Engineer: The target is a bacterial exopolyphosphatase: MSEEKRRLVTRADFDGVVCGALFNELDMIGDIVFAEPSDMQQGRFPVSDKDISANLPYVEGIHLCFDHHISEMERVGEKDNLIIDANAPSATRVIYSHFGGKESFPITFNRRL

The starting minibinder is: MSLDEFLRRANREFKRRYGREGLSEEEAARRLRRALRIYRDGLVGDEPDREWIAEALREVRRR

Co-folded model of the target and the binder:
């Protein structure tokens, strides 16, 4: 029963933390870890299909990757599991919009923050 | 994971990374929660205004 929510891997900056709050409200994650972009790119932070990343470079094998930097699309090309919106001001906005915005983030999320 | 546990982990990391010497853990947590509320309110309002992001960052980094 307690099995198999994803691990969120994100930056320890404000955008990454808010990304985590959104995924946690959706009950999609059971763990969060913080990584640096260079560690992701250099393979020093292992990821797998049990991981979601936000605001970090795409790594092959990850379950889902959310980003708002067009340079990431330019770097790795299109991926079915790479969700990018270069017009978004943050990865948080990409996630919020992807999962349905206001409809998916109820009043309790608003009050609990 | 509970929102409170999530916020504790995030606050611990922010305190470590942003040089919050002399700032109590409770004050750092209050700042983080306030910053998250500012950012969330901008998201819920559907406003494409980067000012929310900047204001939230200033709150977390405030000395």
């Amino acid at each position: 029963m307690s099995e198999e929510k994803r691990r969120l891997v994100t930056r320890a900056d404000f955008d990454g933390v808010v990304c985590g709050a959104l995924f946690n409200e959706l009950d999609m994650i059971g763990d969060i870890v913080f990584a640096e972009p260079s560690d992701m790119q250099q393979g020093r932070f292992p990821v797998s299909d049990k991981d979601i990343s936000a605001n970090l470079p795409y790594v092959e094998g990850i379950h889902l990757c959310f980003d708002h930097h067009i340079s990431e699309m330019e770097r790795v090309g299109e991926k079915d599991n790479l969700i990018i919106d270069a017009n978004a001001p943050s990865a948080t906005r990409v996630i919020y919009s992807h999962f349905g915005g206001k409809e998916s983030f109820p009043i309790t999320f608003n009050r609990r923050l | 994971m509970s929102l409170d546990e999530f916020l504790r982990r995030a606050n611990r990391e922010f305190k470590r990374r942003y040089g919050r010497e002399g700032l109590s853990e409770e004050e750092a947590a209050r700042r983080l929660r306030r910053a998250l509320r500012i950012y969330r309110d901008g998201l819920v309002g559907d406003e494409p205004d980067r000012e929310w992001i900047a204001e939230a960052l200033r709150e977390v980094r405030r000395r």

Analyst: Every structure and binding outcome here is computed rather than measured.

Engineer: What happens with binder changes S2Y and Y39N?

Analyst: S2 grazes target N24, while Y39 rests against target F14, V18 and T92 and hydrogen-bonds to D15 and S90. Predicted binding is weaker, with no reliable pose, so the start remains the baseline. Asparagine is probably too short to replace tyrosine's ring and hydroxyl.

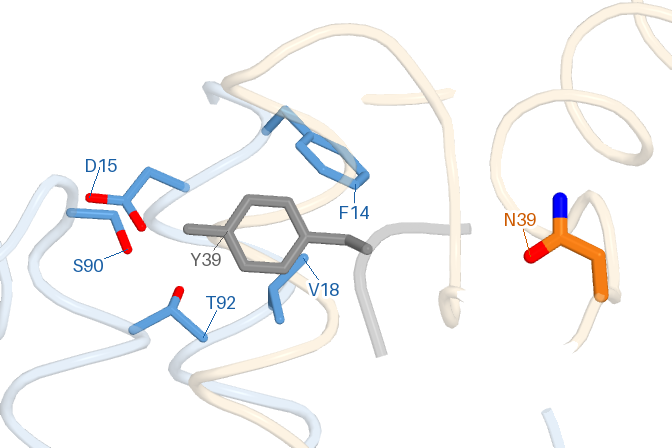
Y39N is overlaid on the earlier pose, old side chain gray and new orange, with target F14, D15 and S90 in blue. Each close-up shows one of several predicted models, with close polar atoms joined by dashes; only those that persist from model to model count as bonds in the text.

Engineer: How about L3S, R17H, R40L and V44Y?

Analyst: L3 touches target R112 and L113, R17 pairs with target E36, R40 lies against target F109, N110 and L113, and V44 skims target Y96 and K102. The predicted effect is positive, making this the baseline. S3 loosens its contacts, H17 hydrogen-bonds to E36, and L40 keeps arginine's packing partners. Y44 packs along target F105, P106, I107 and N110 and bonds to the backbone there, plausibly contributing through its longer reach.

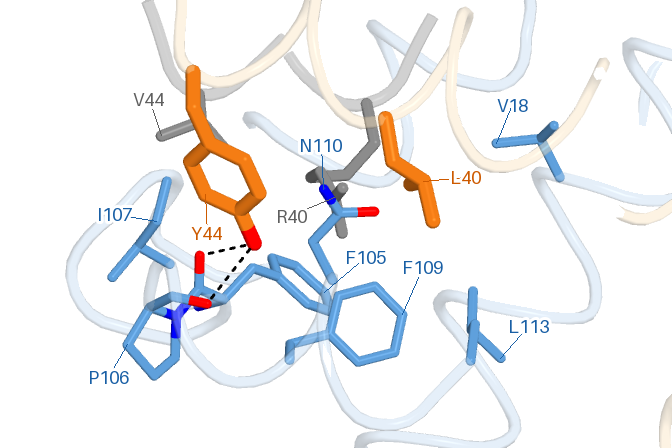
V44Y and R40L appear with target F105, P106, F109 and N110.

Engineer: And L7M, F14V, R16K and L32A?

Analyst: Binder F14 leans on target F34, while L7, R16 and L32 brush target L113, F34 and V17, respectively. This variant is inferior by the score and cannot be placed confidently. Shrinking two hydrophobic side chains may undermine the binder's own packing.

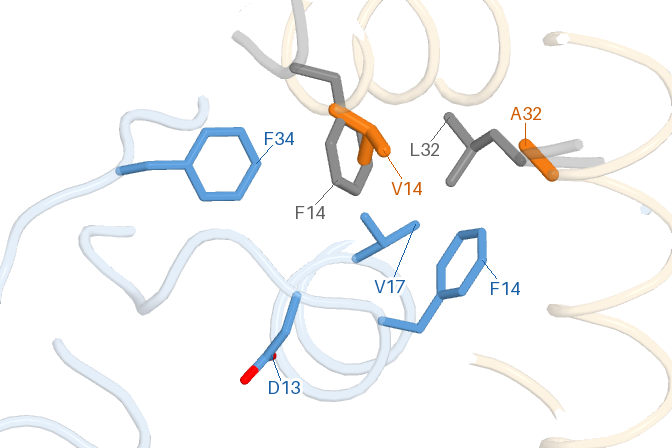
F14V and L32A are shown with target F14, V17 and F34.

Engineer: What do F6M and H17M do in the first helix?

Analyst: F6 covers target V17, G20, A21, N24 and I32, and H17 meets target A12, F34 and E36. The pair is predicted to weaken binding. M6 loses V17 and N24, and M17 only grazes A12, suggesting that flexible methionines replace these rings poorly.

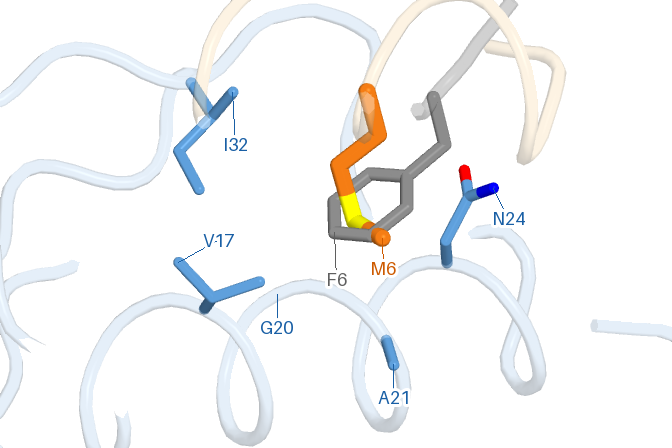
F6M appears with target V17, G20, A21, N24 and I32.

Engineer: What about S2Y, R16F and L36W?

Analyst: S2 and R16 lightly touch target N24 and F34, and L36, in the second helix, sits on target F14, V17 and V18. Predicted binding is far weaker, with no dependable pose. Tryptophan may be too bulky for that hydrophobic patch, though its effect is not isolated.

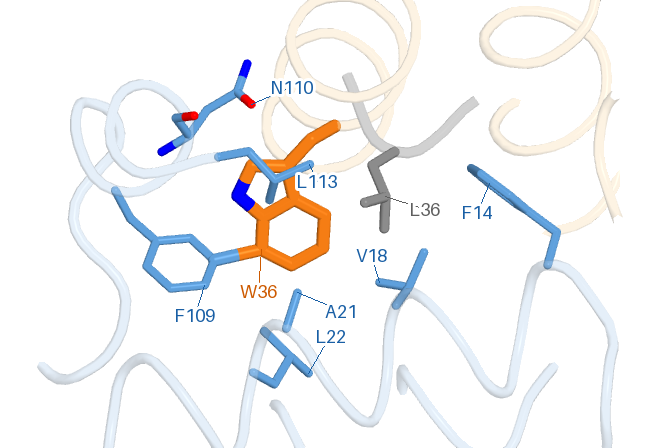
L36W is shown with target F14, V18, A21 and L113.

Engineer: And F6Y with A10R?

Analyst: F6 lies across the target helix around G20 and A21, and A10 touches target V17. The predicted effect is strongly negative, and the pose is uncertain. This close, largely nonpolar contact probably has little room for a hydroxyl or a long charged chain.

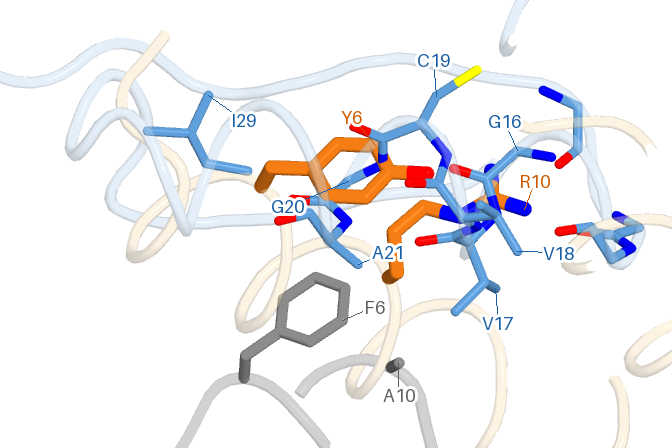
F6Y and A10R are overlaid on the earlier pose with target V17, G20 and A21.

Engineer: How do A35G and A56G fare?

Analyst: These alanines, in the second and third helices, both touch target F14. The variant is superior by the score and becomes the baseline. The glycines only skim that ring, while the backbones of binder R37 and L43 gain hydrogen bonds to target N110 and R93. Removing the methyl groups may let the helices settle differently.

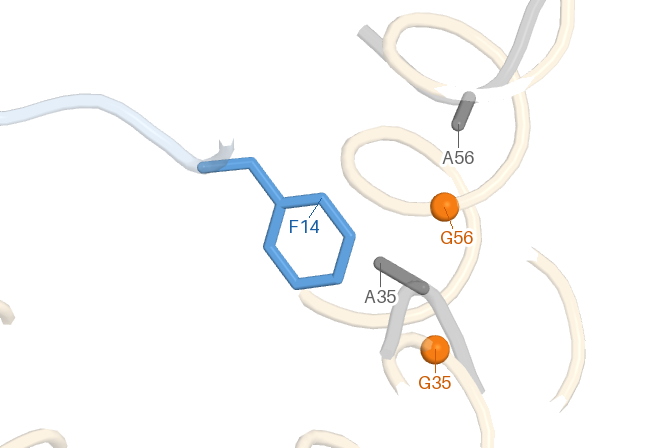
A35G and A56G appear with target F14.

Engineer: What about A28M, L36I and G45R?

Analyst: Only L36 has steady contacts, with target F14, V17, V18 and L113. Predicted binding is essentially unchanged, so the baseline stays. I36 keeps V17 and L113, and M28 and R45 find no lasting partner. Elsewhere, a salt bridge gained at target R93 may offset one lost at target D31.

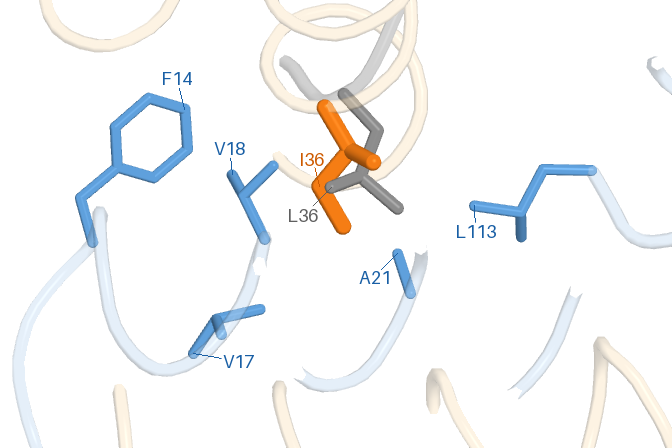
L36I is shown with target F14, V17, V18 and L113.

Engineer: And F14L, L36N and D49F?

Analyst: Binder F14 touches target V17 and F34, L36 covers the hydrophobic patch, and D49, in the third helix, pairs with target R93. The predicted effect is negative. The pose shifts, with L14 on target A12 and F34, and N36 and F49 making only glancing contacts. Losing both nonpolar packing and a salt bridge is the likely cost.

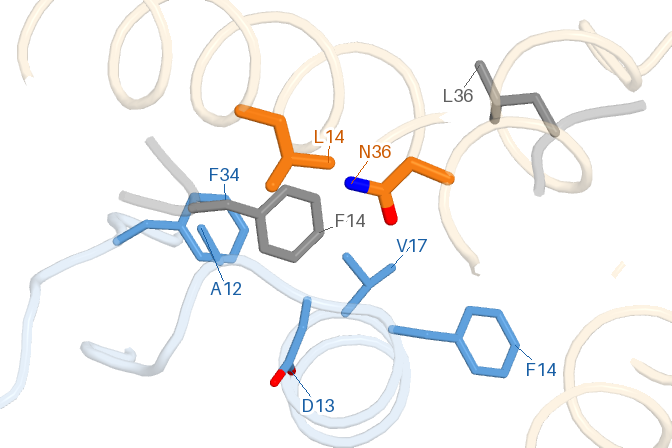
L36N and F14L appear with target A12, F14, V17 and F34, the old binder overlaid on the new pose.

Engineer: What comes of L36I, D41E and I53L?

Analyst: L36 occupies that same patch, D41 hydrogen-bonds to target N110, and I53 brushes target F14 and S90. Predicted binding is stronger, and all three changes enter the baseline. I36 touches target F14, V17 and L113, E41 keeps the bond, and binder R37 gains bonds to the target backbone at N110 and R111. L53 now rests on target F14 and D15, so leucine's shape may fit better there.

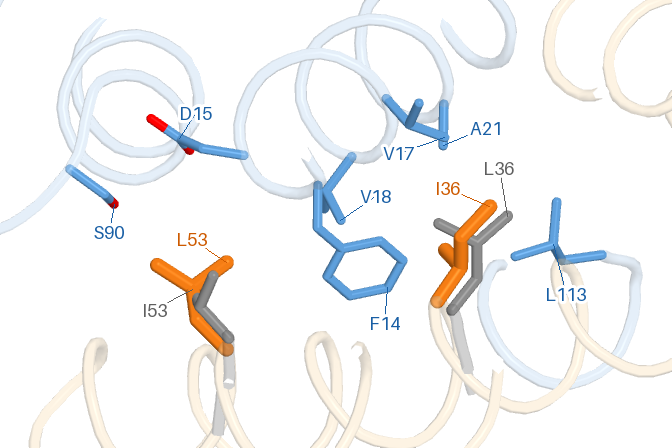
L36I and I53L are shown with target F14, D15, V17 and L113.

Engineer: How about M1N, R9H, R37E and L43D?

Analyst: M1 contacts target N24 and I29 through D31, and R9 pairs with that aspartate. R37 bonds to the target backbone, and L43 lies on target T92, R93 and Y96. The variant is far inferior by the score and lacks a trustworthy pose. Replacing two hydrophobic residues and two arginines probably disrupts several anchors at once.

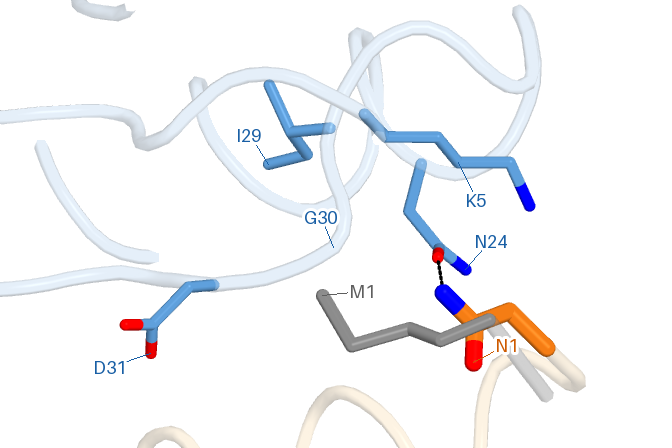
M1N appears with target N24, I29, G30 and D31.

Engineer: And F6R, R37K, Y44E and G56A?

Analyst: F6 covers the target's G20 region, R37 holds target N110 and R111, Y44 grips the target loop around P106, and G56 grazes target F14. These are predicted to weaken binding greatly, leaving no reliable placement. Exchanging two packed aromatic rings for charges is a plausible cause.

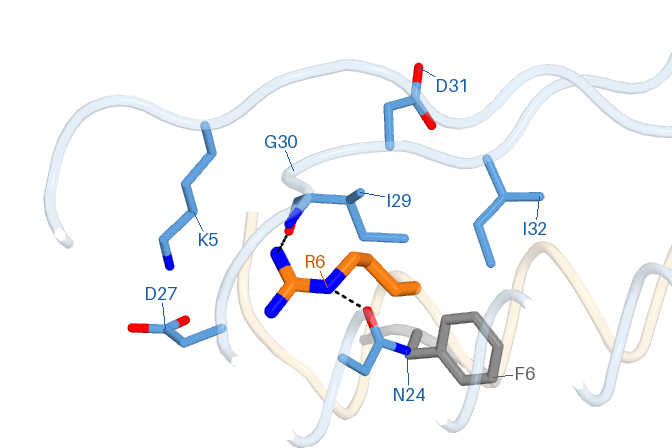
F6R is shown with target N24, D27, D31 and I32.

Engineer: What about F14V, R37F, Y44E and D49W?

Analyst: Binder F14 touches target F14, V17 and F34, R37 and Y44 bond to the target backbone, and D49 engages target P89, S90 and R93. Predicted binding is much weaker. V14 keeps only F34, F37 merely rests on target N110, and E44 and W49 have no steady partners. The lost polar bonds and packing probably add up.

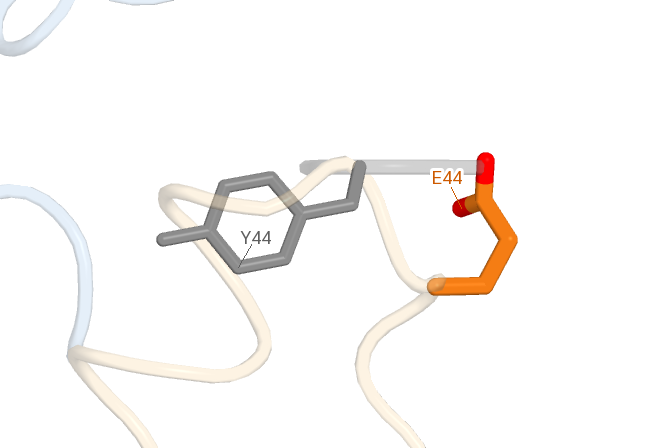
Y44E is shown with the old binder overlaid on the new pose and no target residue close enough to draw.

Engineer: And F14H with R37W?

Analyst: Binder F14 again starts against target F14, V17 and F34, and R37 bonded to target N110 and R111. The predicted effect is negative. H14 just brushes F34, and W37 touches N110 without those bonds. Binder F6 and A10 also lose target V17, suggesting a less snug first helix.

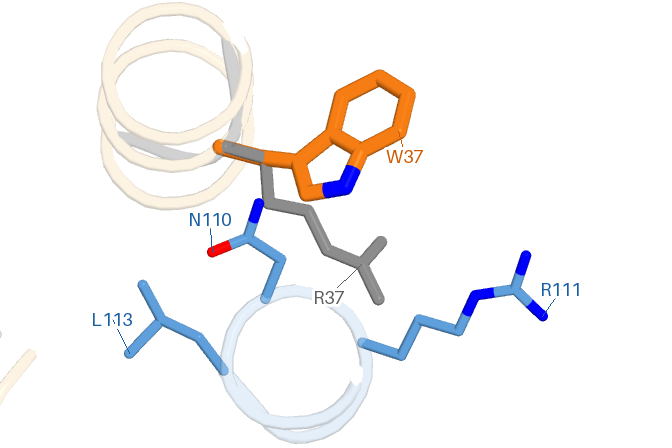
R37W appears with target N110, R111 and L113.

Engineer: What happens with H17R and I36L?

Analyst: H17 rests on target A12, and I36 on target F14, V17 and L113. By the score, this variant is far inferior. R17 adds a bond to A12's backbone, and L36 trades L113 for target V18. Binder R12 loses its links to target D31 and I32, but the contacts do not readily explain so large a drop.

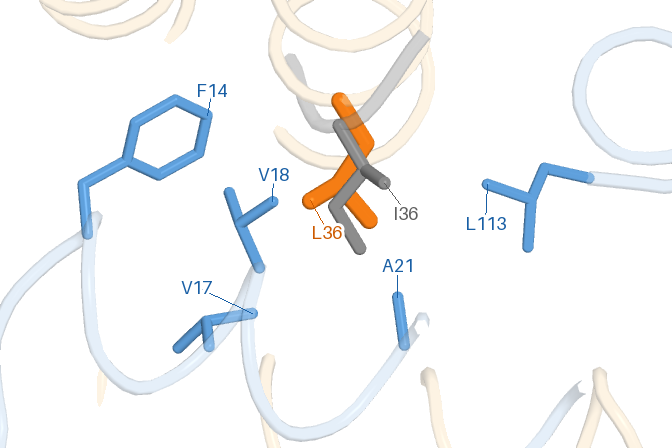
I36L is shown with target F14, V17, V18 and L113.

Engineer: How about S3L, E13A, E41S and G56A?

Analyst: S3 touches target L113, E13 lies along target V33 and F34 and bonds to the latter's backbone, E41 bonds to target N110, and G56 skims target F14. The predicted effect is strongly negative. L3 keeps L113, A13 retains only packing on F34, and S41 and A56 lack steady contacts. Shortening the glutamates may cost useful hydrogen bonds.

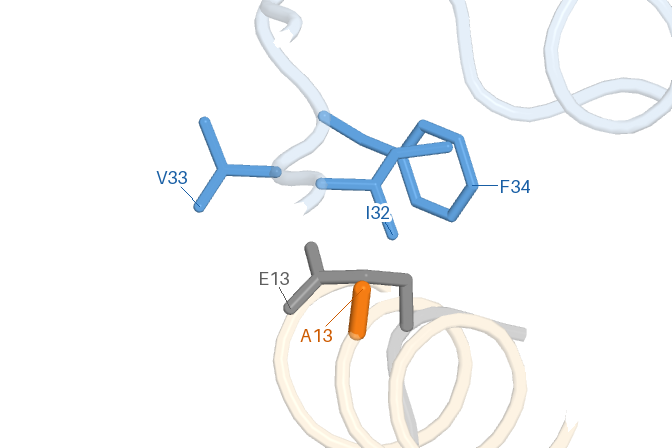
E13A appears with target I32, V33 and F34.

Engineer: And L43I with V60A?

Analyst: L43 sits on target T92, R93 and Y96, and V60, in the third helix, on target F14. The pair is predicted to strengthen binding and joins the baseline. I43 keeps R93 and Y96, and A60 still reaches target F14. Binder L40 gains target V18 while the first helix loses contacts with target V17, so the reason is unclear.

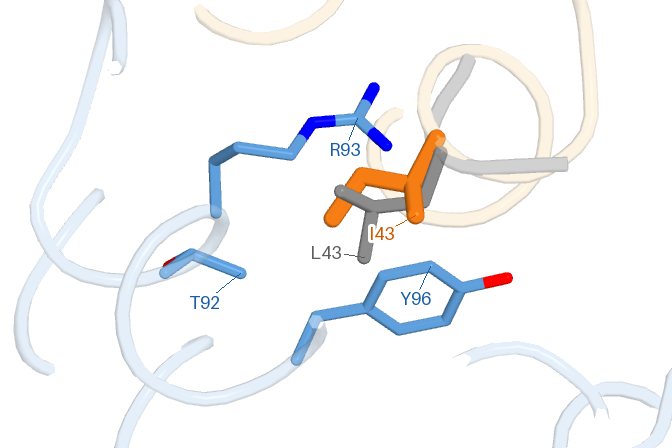
L43I is shown with target T92, R93 and Y96.

Engineer: Which design is best overall?

Analyst: This baseline, with predicted binding far stronger than the start's: MSSDEFLRRANREFKRHYGREGLSEEEAARRLRRGIRIYLEGIYGDEPDREWLAEGLREARRR

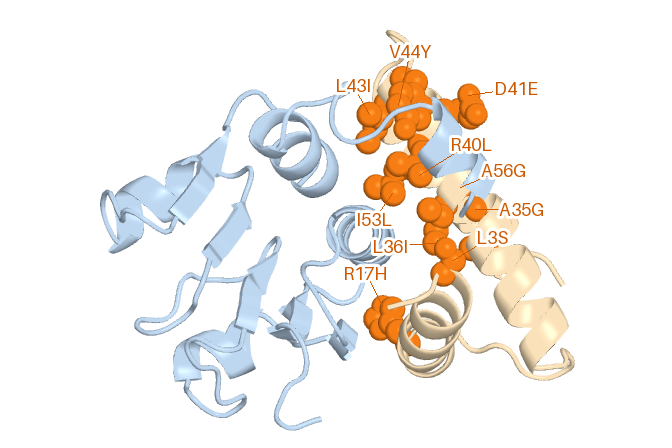
The final complex shows the target in pale blue, the binder in pale orange and side chains that differ from the start as orange spheres.

Engineer: What does this target want from a binder?

Analyst: Changes come in groups, so individual preferences are inferences. The predictions favor hydrophobic cover around target F14, V17 and V18 from binder F14, L32, I36, Y39, L40 and L53, with small residues at binder positions 35, 56 and 60. They also favor binder F6 over target G20 and A21, Y44 along the target's P106 loop, and an aliphatic residue at 43 against target R93 and Y96.

Around that core, they favor polar links: binder R9 and R12 to target D31, E13, H17 and R37 to the target backbone, Y39 to target S90, and D49 to target S90 and R93. They disfavor variants with charges at binder positions 6, 10, 43 or 44, tryptophan or asparagine at 36, or replacements for binder F6, F14, R37 or Y39.